Antibody Side Chains at the SAMSN-1 SAM Domain

One helical arginine stands out on the SAM domain of mouse SAMSN-1, our target. The starting antibody Fv meets it with a salt bridge, a backbone hydrogen bond and nonpolar side chains.

Target sequence: ENHQTIQEFLERIHLQEYTSTLLLNGYETLDDLKDIKESHLIELNIADPEDRARLLSAAESLLDE

Starting Fv: VH: QVQLVQSGAEVKKPGASVKVSCKASGYNFDRYAINWMRQAPGQGLEWMGWILPDIRYTTYADKFQGRVTFTLDTSISTAYMELSRLRSDDTAVYYCARKATDPRDRALAYWGQGTLVTVSS VL: DVVMTQSPLSLPVTLGQPASISCRSSQSLQTLNGINLLHWYLQKPGQSPQLLIYLASNRYSGVPDRFSGSGSGTDFTLKISRVEAEDVGVYYCMQGFYVPLTFGQGTKLEIK

Backbone model:
């Protein structure tokens, strides 16, 4: 949802520790997340593959909203 | 205290299927992936894949793709691994595991006790 | 897949003497900010693996300080300063950065 912040989105999936990482690298709105890939997350230094999988799955769900 | 308790040993014939359970306690089951590993007698550890319970996201290692299925019963905090079309080289101890609670520690800290599956004709 | 190579595969040691195990990965396990997703486990006879060292150099809770880990990128080492009888078992390195997660072949430590 465009009115939900990146911080609120990440809190919902328990990944709020990555809020600054996403914002500082140009992922400022939920629309910015809809095409995100695992390679982007590795480049963002999201090292834990479990965290990458959780974020990718939640971002994919944004396509259905 | 985090615990993962697995179902008991099984003896199967080639071509059958086996379903191993992993009951979790002491934490919020939805917050952590359940990883599955196996270890053939006298051999090393092999990652089979994982399932993230809250989002039902699965990844299977290529070697097991098409033969393994991970499922859940969240009402009893239990994960299942089903391996089909068993062969004798599927004889192994199967483990479930979860990563450490401390977010700065990304390692698999909590392991089930293992389930021996023997496949013999 | 990231290949993890341990040496030696068999390690007989006299009680009280040091031991050293090498682990090499086919790809760097180091993040851009210097974190190495390499972990060490001990599997004692008849038991499940237990975590010893996480992120290359951090001892897990309850692990004696005679265990230490070092290394970065592709080359890692586990050291035991003075081997005790309870240290017998198989040691595995594991990389936790890339999917699929992969283990080294194991190093069997025995008292000679």
């Amino acid at each position: 949802e465009n009115h939900q912040t990146i911080q609120e989105f990440l809190e919902r999936i328990h990944l709020q520790e990555y809020t600054s990482t996403l914002l500082l690298n140009g992922y400022e709105t939920l629309d910015d997340l809809k095409d995100i890939k695992e390679s982007h997350l590795i480049e963002l230094n999201i090292a834990d593959p479990e965290d990458r999988a959780r974020l990718l799955s939640a971002a994919e769900s944004l396509l259905d909203e | 205290q985090v615990q993962l308790v697995q179902s008991g040993a099984e003896v199967k014939k080639p071509g059958a299927s086996v379903k191993v359970s992993c009951k979790a306690s002491g934490y919020n089951f939805d917050r952590y992936a359940i990883n599955w590993m196996r270890q053939a007698p006298g051999q090393g550890l092999e990652w089979m894949g994982w399932i993230l319970p809250d989002i039902r996201y699965t990844t299977y290692a290529d070697k097991f793709q098409g033969r393994v299925t991970f499922t859940l019963d969240t009402s009893i905090s239990t994960a299942y691994m089903e391996l089909s079309r068993l062969r004798s080289d599927d004889t192994a101890v199967y483990y479930c595991a979860r990563k450490a609670t401390d977010p700065r520690d990304r390692a698999l800290a909590y392991w089930g006790q293992g389930t021996l599956v023997t496949v013999s004709s | 897949d990231v290949v993890m190579t341990q040496s030696p595969l068999s390690l007989p040691v006299t009680l009280g003497q040091p031991a050293s195990i090498s682990c090499r990965s086919s790809q760097s396990l180091q993040t851009l900010n210097g974190i190495n997703l390499l972990h060490w486990y001990l599997q004692k006879p008849g038991q499940s693996p237990q975590l010893l060292i996480y992120l290359a150099s951090n001892r897990y809770s309850g692990v004696p300080d005679r265990f230490s880990g070092s290394g970065s990128g592709t080359d890692f080492t586990l050291k035991i300063s003075r081997v005790e009888a309870e240290d017998v078992g198989v040691y595995y390195c594991m990389q936790g950065f890339y999917v699929p997660l992969t283990f080294g072949q194991g190093t069997k430590l025995e008292i000679k």

Numbering runs sequentially along each chain, not by an antibody scheme. The arginine is target R54, and close by lies an acidic stretch comprising target D48, E50 and D51. All structures and binding effects here come from calculation, not experiment. Each variant is made from the incumbent, the best design so far.

1. The heavy chain receives A to H at position 33, W to K at position 50 and Y to S at position 57. The alanine contacts target E50, the tryptophan P49 and E50, and the tyrosine A53. In our computational screen, these mutations are predicted to weaken binding greatly. No reliable structure emerges, and no single mutation can be blamed.

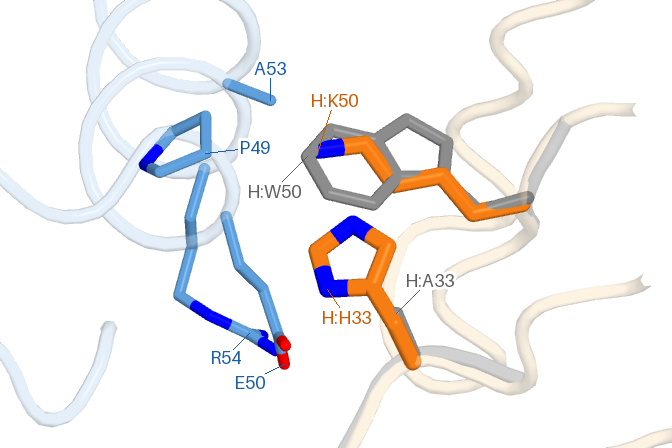
Heavy-chain W to K at position 50 and A to H at position 33, overlaid on the incumbent's pose, with old side chains gray, new ones orange and target P49, E50, A53 and R54 blue. These views use one predicted model apiece and draw its polar contacts as dashes; the text counts only contacts that most of the models share.

2. Heavy-chain D to Y at position 54 and K to N at position 99 accompany light-chain F to I at position 97. The aspartate pairs with target R54 and the lysine with D48 and D51, while the phenylalanine contacts A47 and R52. When modeled, the complex is strongly destabilized. Its geometry is uncertain, but lost charge pairing plausibly contributes.

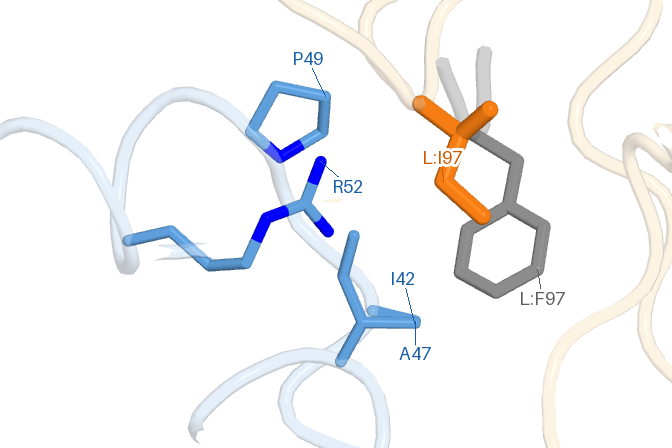
Light-chain F to I at position 97, near target A47 and R52.

3. Heavy-chain R to H at position 31 replaces a residue that rests on target H14 and shares a backbone hydrogen bond with R54. Predicted binding strength persists, and the incumbent stays. The histidine touches and hydrogen-bonds to target H14, perhaps offsetting the lost R54 bond.

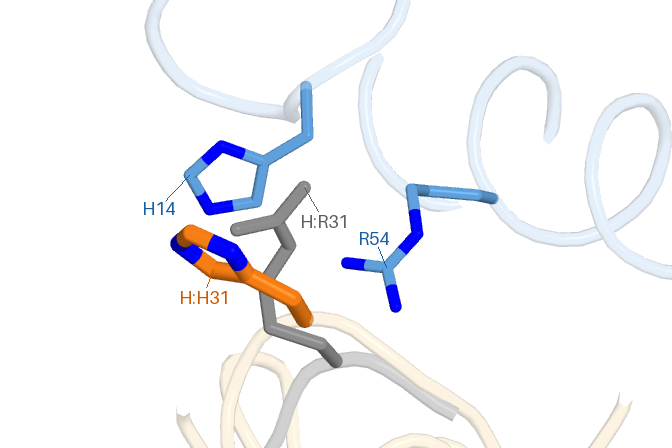
Heavy-chain R to H at position 31, near target H14 and R54.

4. Heavy-chain L to H at position 52 joins light-chain L to V at position 32 and Y to F at position 98. The original residues respectively contact target R54, hydrogen-bond to N45, and graze I42 and R52. Predicted affinity is compromised. Without a dependable structure, the cause remains open.

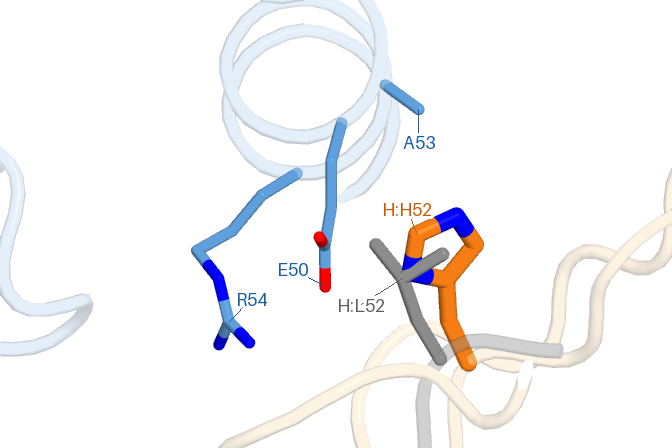
Heavy-chain L to H at position 52, near target E50, A53 and R54.

5. The light chain receives G to K at position 96, F to A at position 97 and Y to N at position 98. The phenylalanine engages target A47 and R52, while its neighbors brush I42, A47, P49 and R52. The screen predicts much weaker binding. Contacts cannot be assigned, though removing aromatic rings while enlarging a glycine could disrupt this loop.

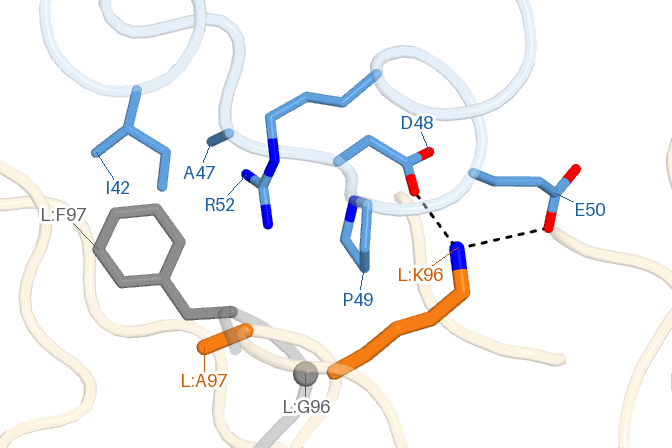
Light-chain F to A at position 97 and G to K at position 96, near target A47, P49 and R52.

6. Heavy-chain A to K at position 33 replaces a small residue that lies against target E50 and shares a backbone hydrogen bond with it. The modeled complex is severely destabilized, with no trustworthy arrangement. Although lysine complements glutamate in charge, there is probably too little room for it.

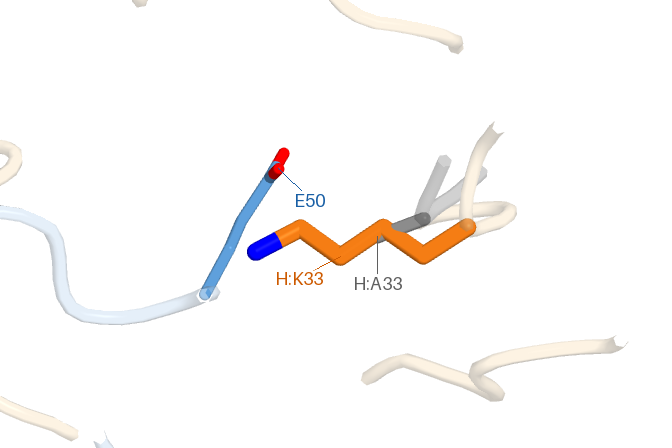
Heavy-chain A to K at position 33, near target E50.

7. Heavy-chain L to I at position 52 alters a side chain lying against target R54. For this variant, predicted binding strength grows, and it becomes the incumbent. The isoleucine contacts target E50, and light-chain N33 gains a backbone hydrogen bond with target N45. Branching nearer the backbone may improve the fit.

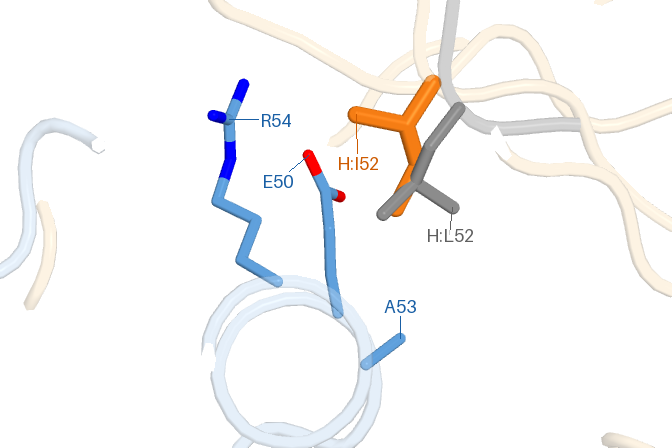
Heavy-chain L to I at position 52, near target E50, A53 and R54.

8. Heavy-chain R to I at position 106 replaces an arginine that leans on target D48 and forms salt bridges with E17, D48 and D51. Predicted affinity improves, and the mutation is carried forward. Isoleucine keeps only the D48 packing, and light-chain F97 loses its contact with target A47. The bridges may not have repaid the cost of stripping water from their charges.

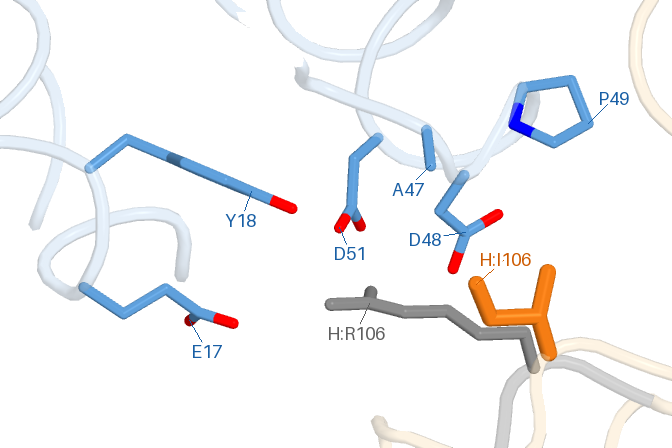
Heavy-chain R to I at position 106, near target E17, D48 and D51.

9. Light-chain F to L at position 97 replaces a ring now resting on target I42 and R52. Binding is predicted to be essentially unchanged, so the incumbent stands. Leucine retains the I42 contact and the backbone hydrogen bond with R52, which may suffice, although its packing against R52 and that of light-chain T31 against target A47 are lost.

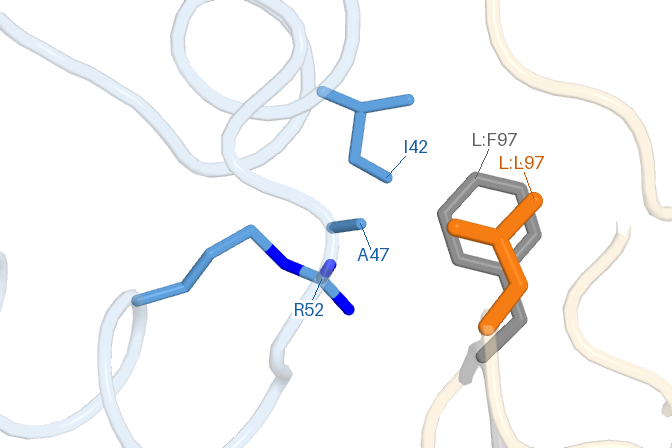
Light-chain F to L at position 97, near target I42, A47 and R52.

10. Heavy-chain R to N at position 31 and W to M at position 50 join light-chain L to H at position 32. The arginine contacts target H14 and R54, the tryptophan P49 and E50, and the leucine E43 and N45. When modeled, the complex is greatly destabilized. Histidine adds packing against target N45, but asparagine only grazes R54 and methionine misses P49. Heavy-chain D30 and A33 lose backbone hydrogen bonds, and light-chain T31 leaves target A47, suggesting widespread loosening.

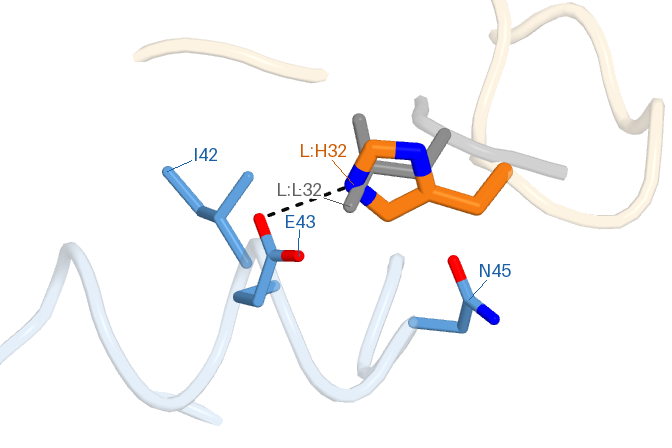
Light-chain L to H at position 32, near target E43 and N45.

11. Heavy-chain I to K at position 52 changes a residue that now contacts target R54. Predicted binding strength shrinks sharply. No reliable structure results, but a positive charge beside that arginine is probably unfavorable.

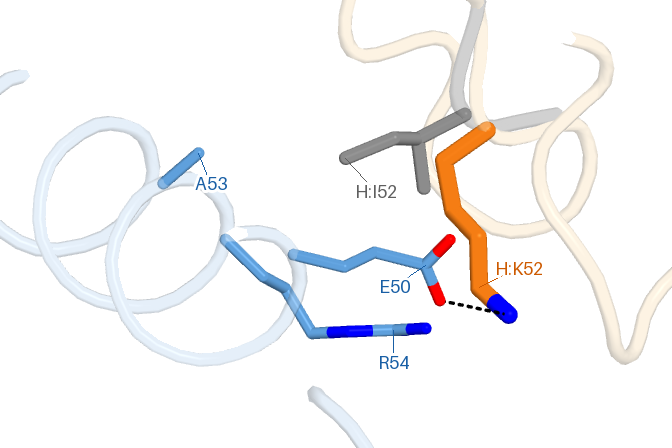
Heavy-chain I to K at position 52, near target E50, A53 and R54.

12. Heavy-chain Y to S at position 57 removes a ring lying on target A53 and S57. Predicted affinity is about unaltered, and the incumbent remains. The serine only skims target S57, and heavy-chain D30 loses its bond with target R54. Heavy-chain W50 reaches target A53, possibly compensating.

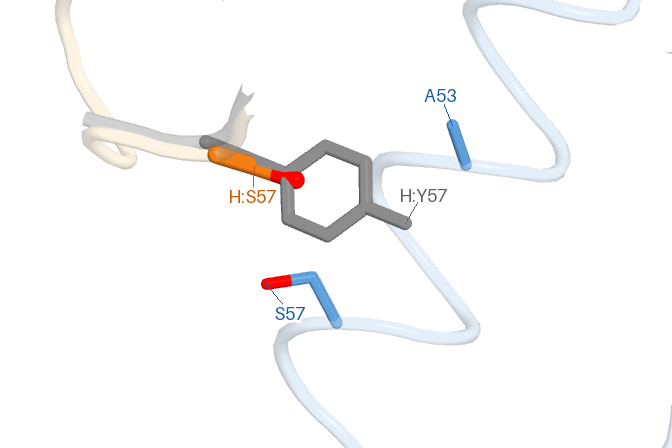
Heavy-chain Y to S at position 57, near target A53 and S57.

13. Light-chain V to L at position 99 lengthens a side chain that grazes target P49. The screen predicts little change in binding, so valine stays. Leucine makes the same glancing contact, suggesting a peripheral position.

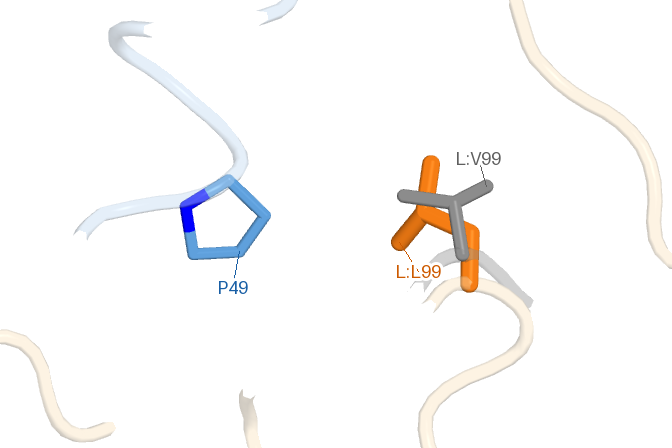
Light-chain V to L at position 99, near target P49.

14. Heavy-chain A to Y at position 33 joins light-chain G to L at position 96 and V to Y at position 99. The alanine engages target E50, and the others brush P49. The modeled complex is strongly destabilized and its arrangement uncertain. Every mutation adds bulk, so crowding is plausible.

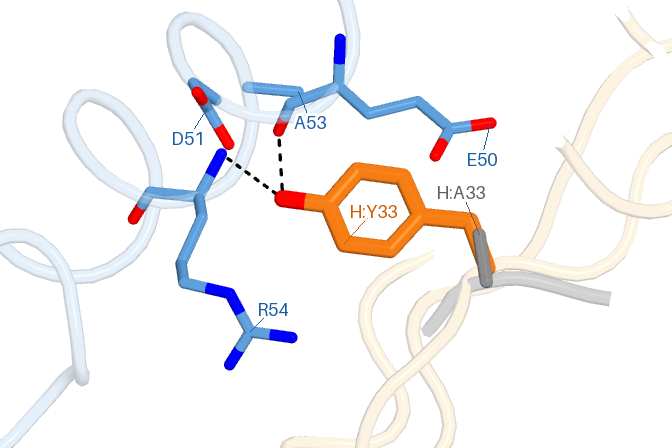
Heavy-chain A to Y at position 33, near target E50, D51 and R54.

15. Heavy-chain I to K at position 106 replaces a nonpolar contact with target D48. Computed binding strength shrinks greatly. Lysine keeps that contact and forms a salt bridge with target D51, while light-chain F97 shifts its packing from target R52 to A47. As with arginine, burying charge may be costly, although the contacts do not explain so large a loss.

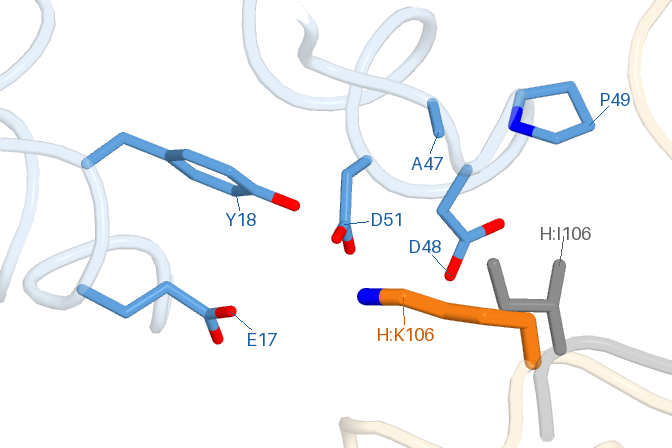
Heavy-chain I to K at position 106, near target D48 and D51.

16. Heavy-chain I to D at position 55 and I to Y at position 106 accompany light-chain F to Y at position 97. The isoleucines contact target R54 and D48 respectively, and the phenylalanine I42 and R52. Predicted affinity is compromised. Aspartate trades target R54 for a hydrogen bond to S57, the heavy-chain tyrosine keeps D48, and the light-chain tyrosine retains only its backbone bond with R52. Lost packing and lost light-chain backbone bonds with target N45 may outweigh new contacts at A53 and N45.

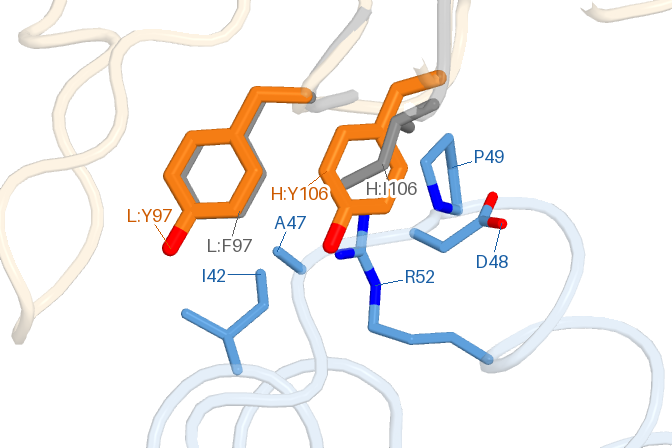
Light-chain F to Y at position 97 and heavy-chain I to Y at position 106, near target I42, D48 and R52.

17. Heavy-chain R to I at position 31 changes the residue contacting target H14 and R54. Binding is predicted to stay about level, and the incumbent holds. Isoleucine preserves both contacts, though heavy-chain D30 loses its bond with target R54. Charge seems dispensable here.

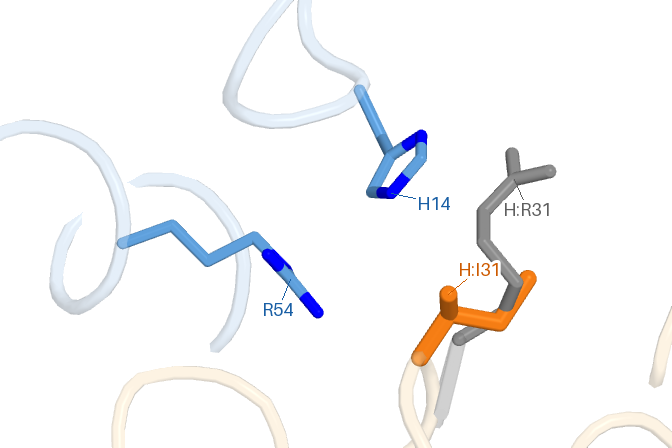
Heavy-chain R to I at position 31, near target H14 and R54.

18. Heavy-chain I to L at position 55 joins light-chain L to N at position 32 and L to V at position 37. The isoleucine contacts target R54, the first leucine E43 and N45, and the second A47. When modeled, the complex is stabilized, and this variant becomes the incumbent. Leucine keeps target R54, asparagine keeps the N45 backbone bond but leaves E43, and valine only grazes A47. Heavy-chain W50 and I52 gain target A53, and heavy-chain I106 gains target A47. The interface may settle more snugly, but no mutation can be credited alone.

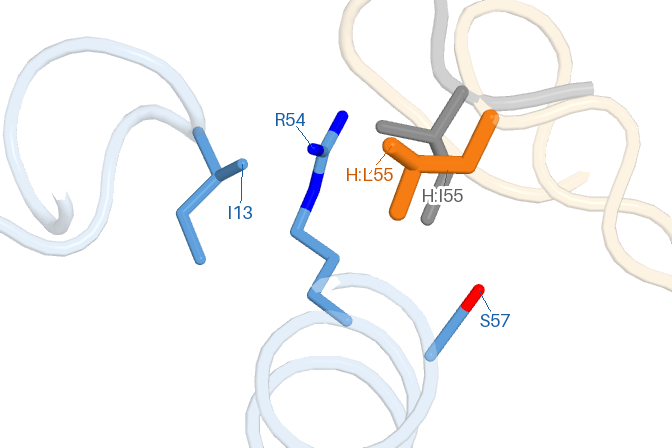
Heavy-chain I to L at position 55, near target I13, R54 and S57.

Variant 18, which also carries the mutations of variants 7 and 8, is the best overall. It has a confidently modeled interface and is predicted to bind far better than the start.

Final Fv: VH: QVQLVQSGAEVKKPGASVKVSCKASGYNFDRYAINWMRQAPGQGLEWMGWIIPDLRYTTYADKFQGRVTFTLDTSISTAYMELSRLRSDDTAVYYCARKATDPRDIALAYWGQGTLVTVSS VL: DVVMTQSPLSLPVTLGQPASISCRSSQSLQTNNGINVLHWYLQKPGQSPQLLIYLASNRYSGVPDRFSGSGSGTDFTLKISRVEAEDVGVYYCMQGFYVPLTFGQGTKLEIK

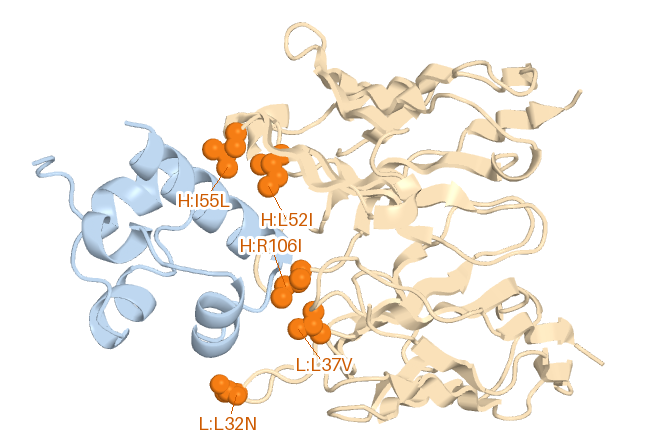
The final complex, with the target pale blue, the antibody pale orange and side chains that differ from the start as orange spheres.

Around target R54, the predictions favor a salt bridge from heavy-chain D54, supported by nonpolar heavy-chain I52 and L55. Along the acidic stretch, they favor a small residue at heavy-chain position 33 and isoleucine over arginine or lysine at 106. Heavy-chain W50 covers target P49 and E50, and heavy-chain K99 pairs with target D48 and D51, though these two, like heavy-chain D54, are never varied alone. The light chain supplies backbone hydrogen bonds with target N45 and R52, and phenylalanine or leucine at position 97 against target I42.

Heavy-chain positions 31 and 57 and light-chain position 99 tolerate the single mutations tried. The predictions argue against bulk at heavy-chain position 33, positive charge at heavy-chain positions 52 and 106, and the assumption that another salt bridge always helps on an acidic surface.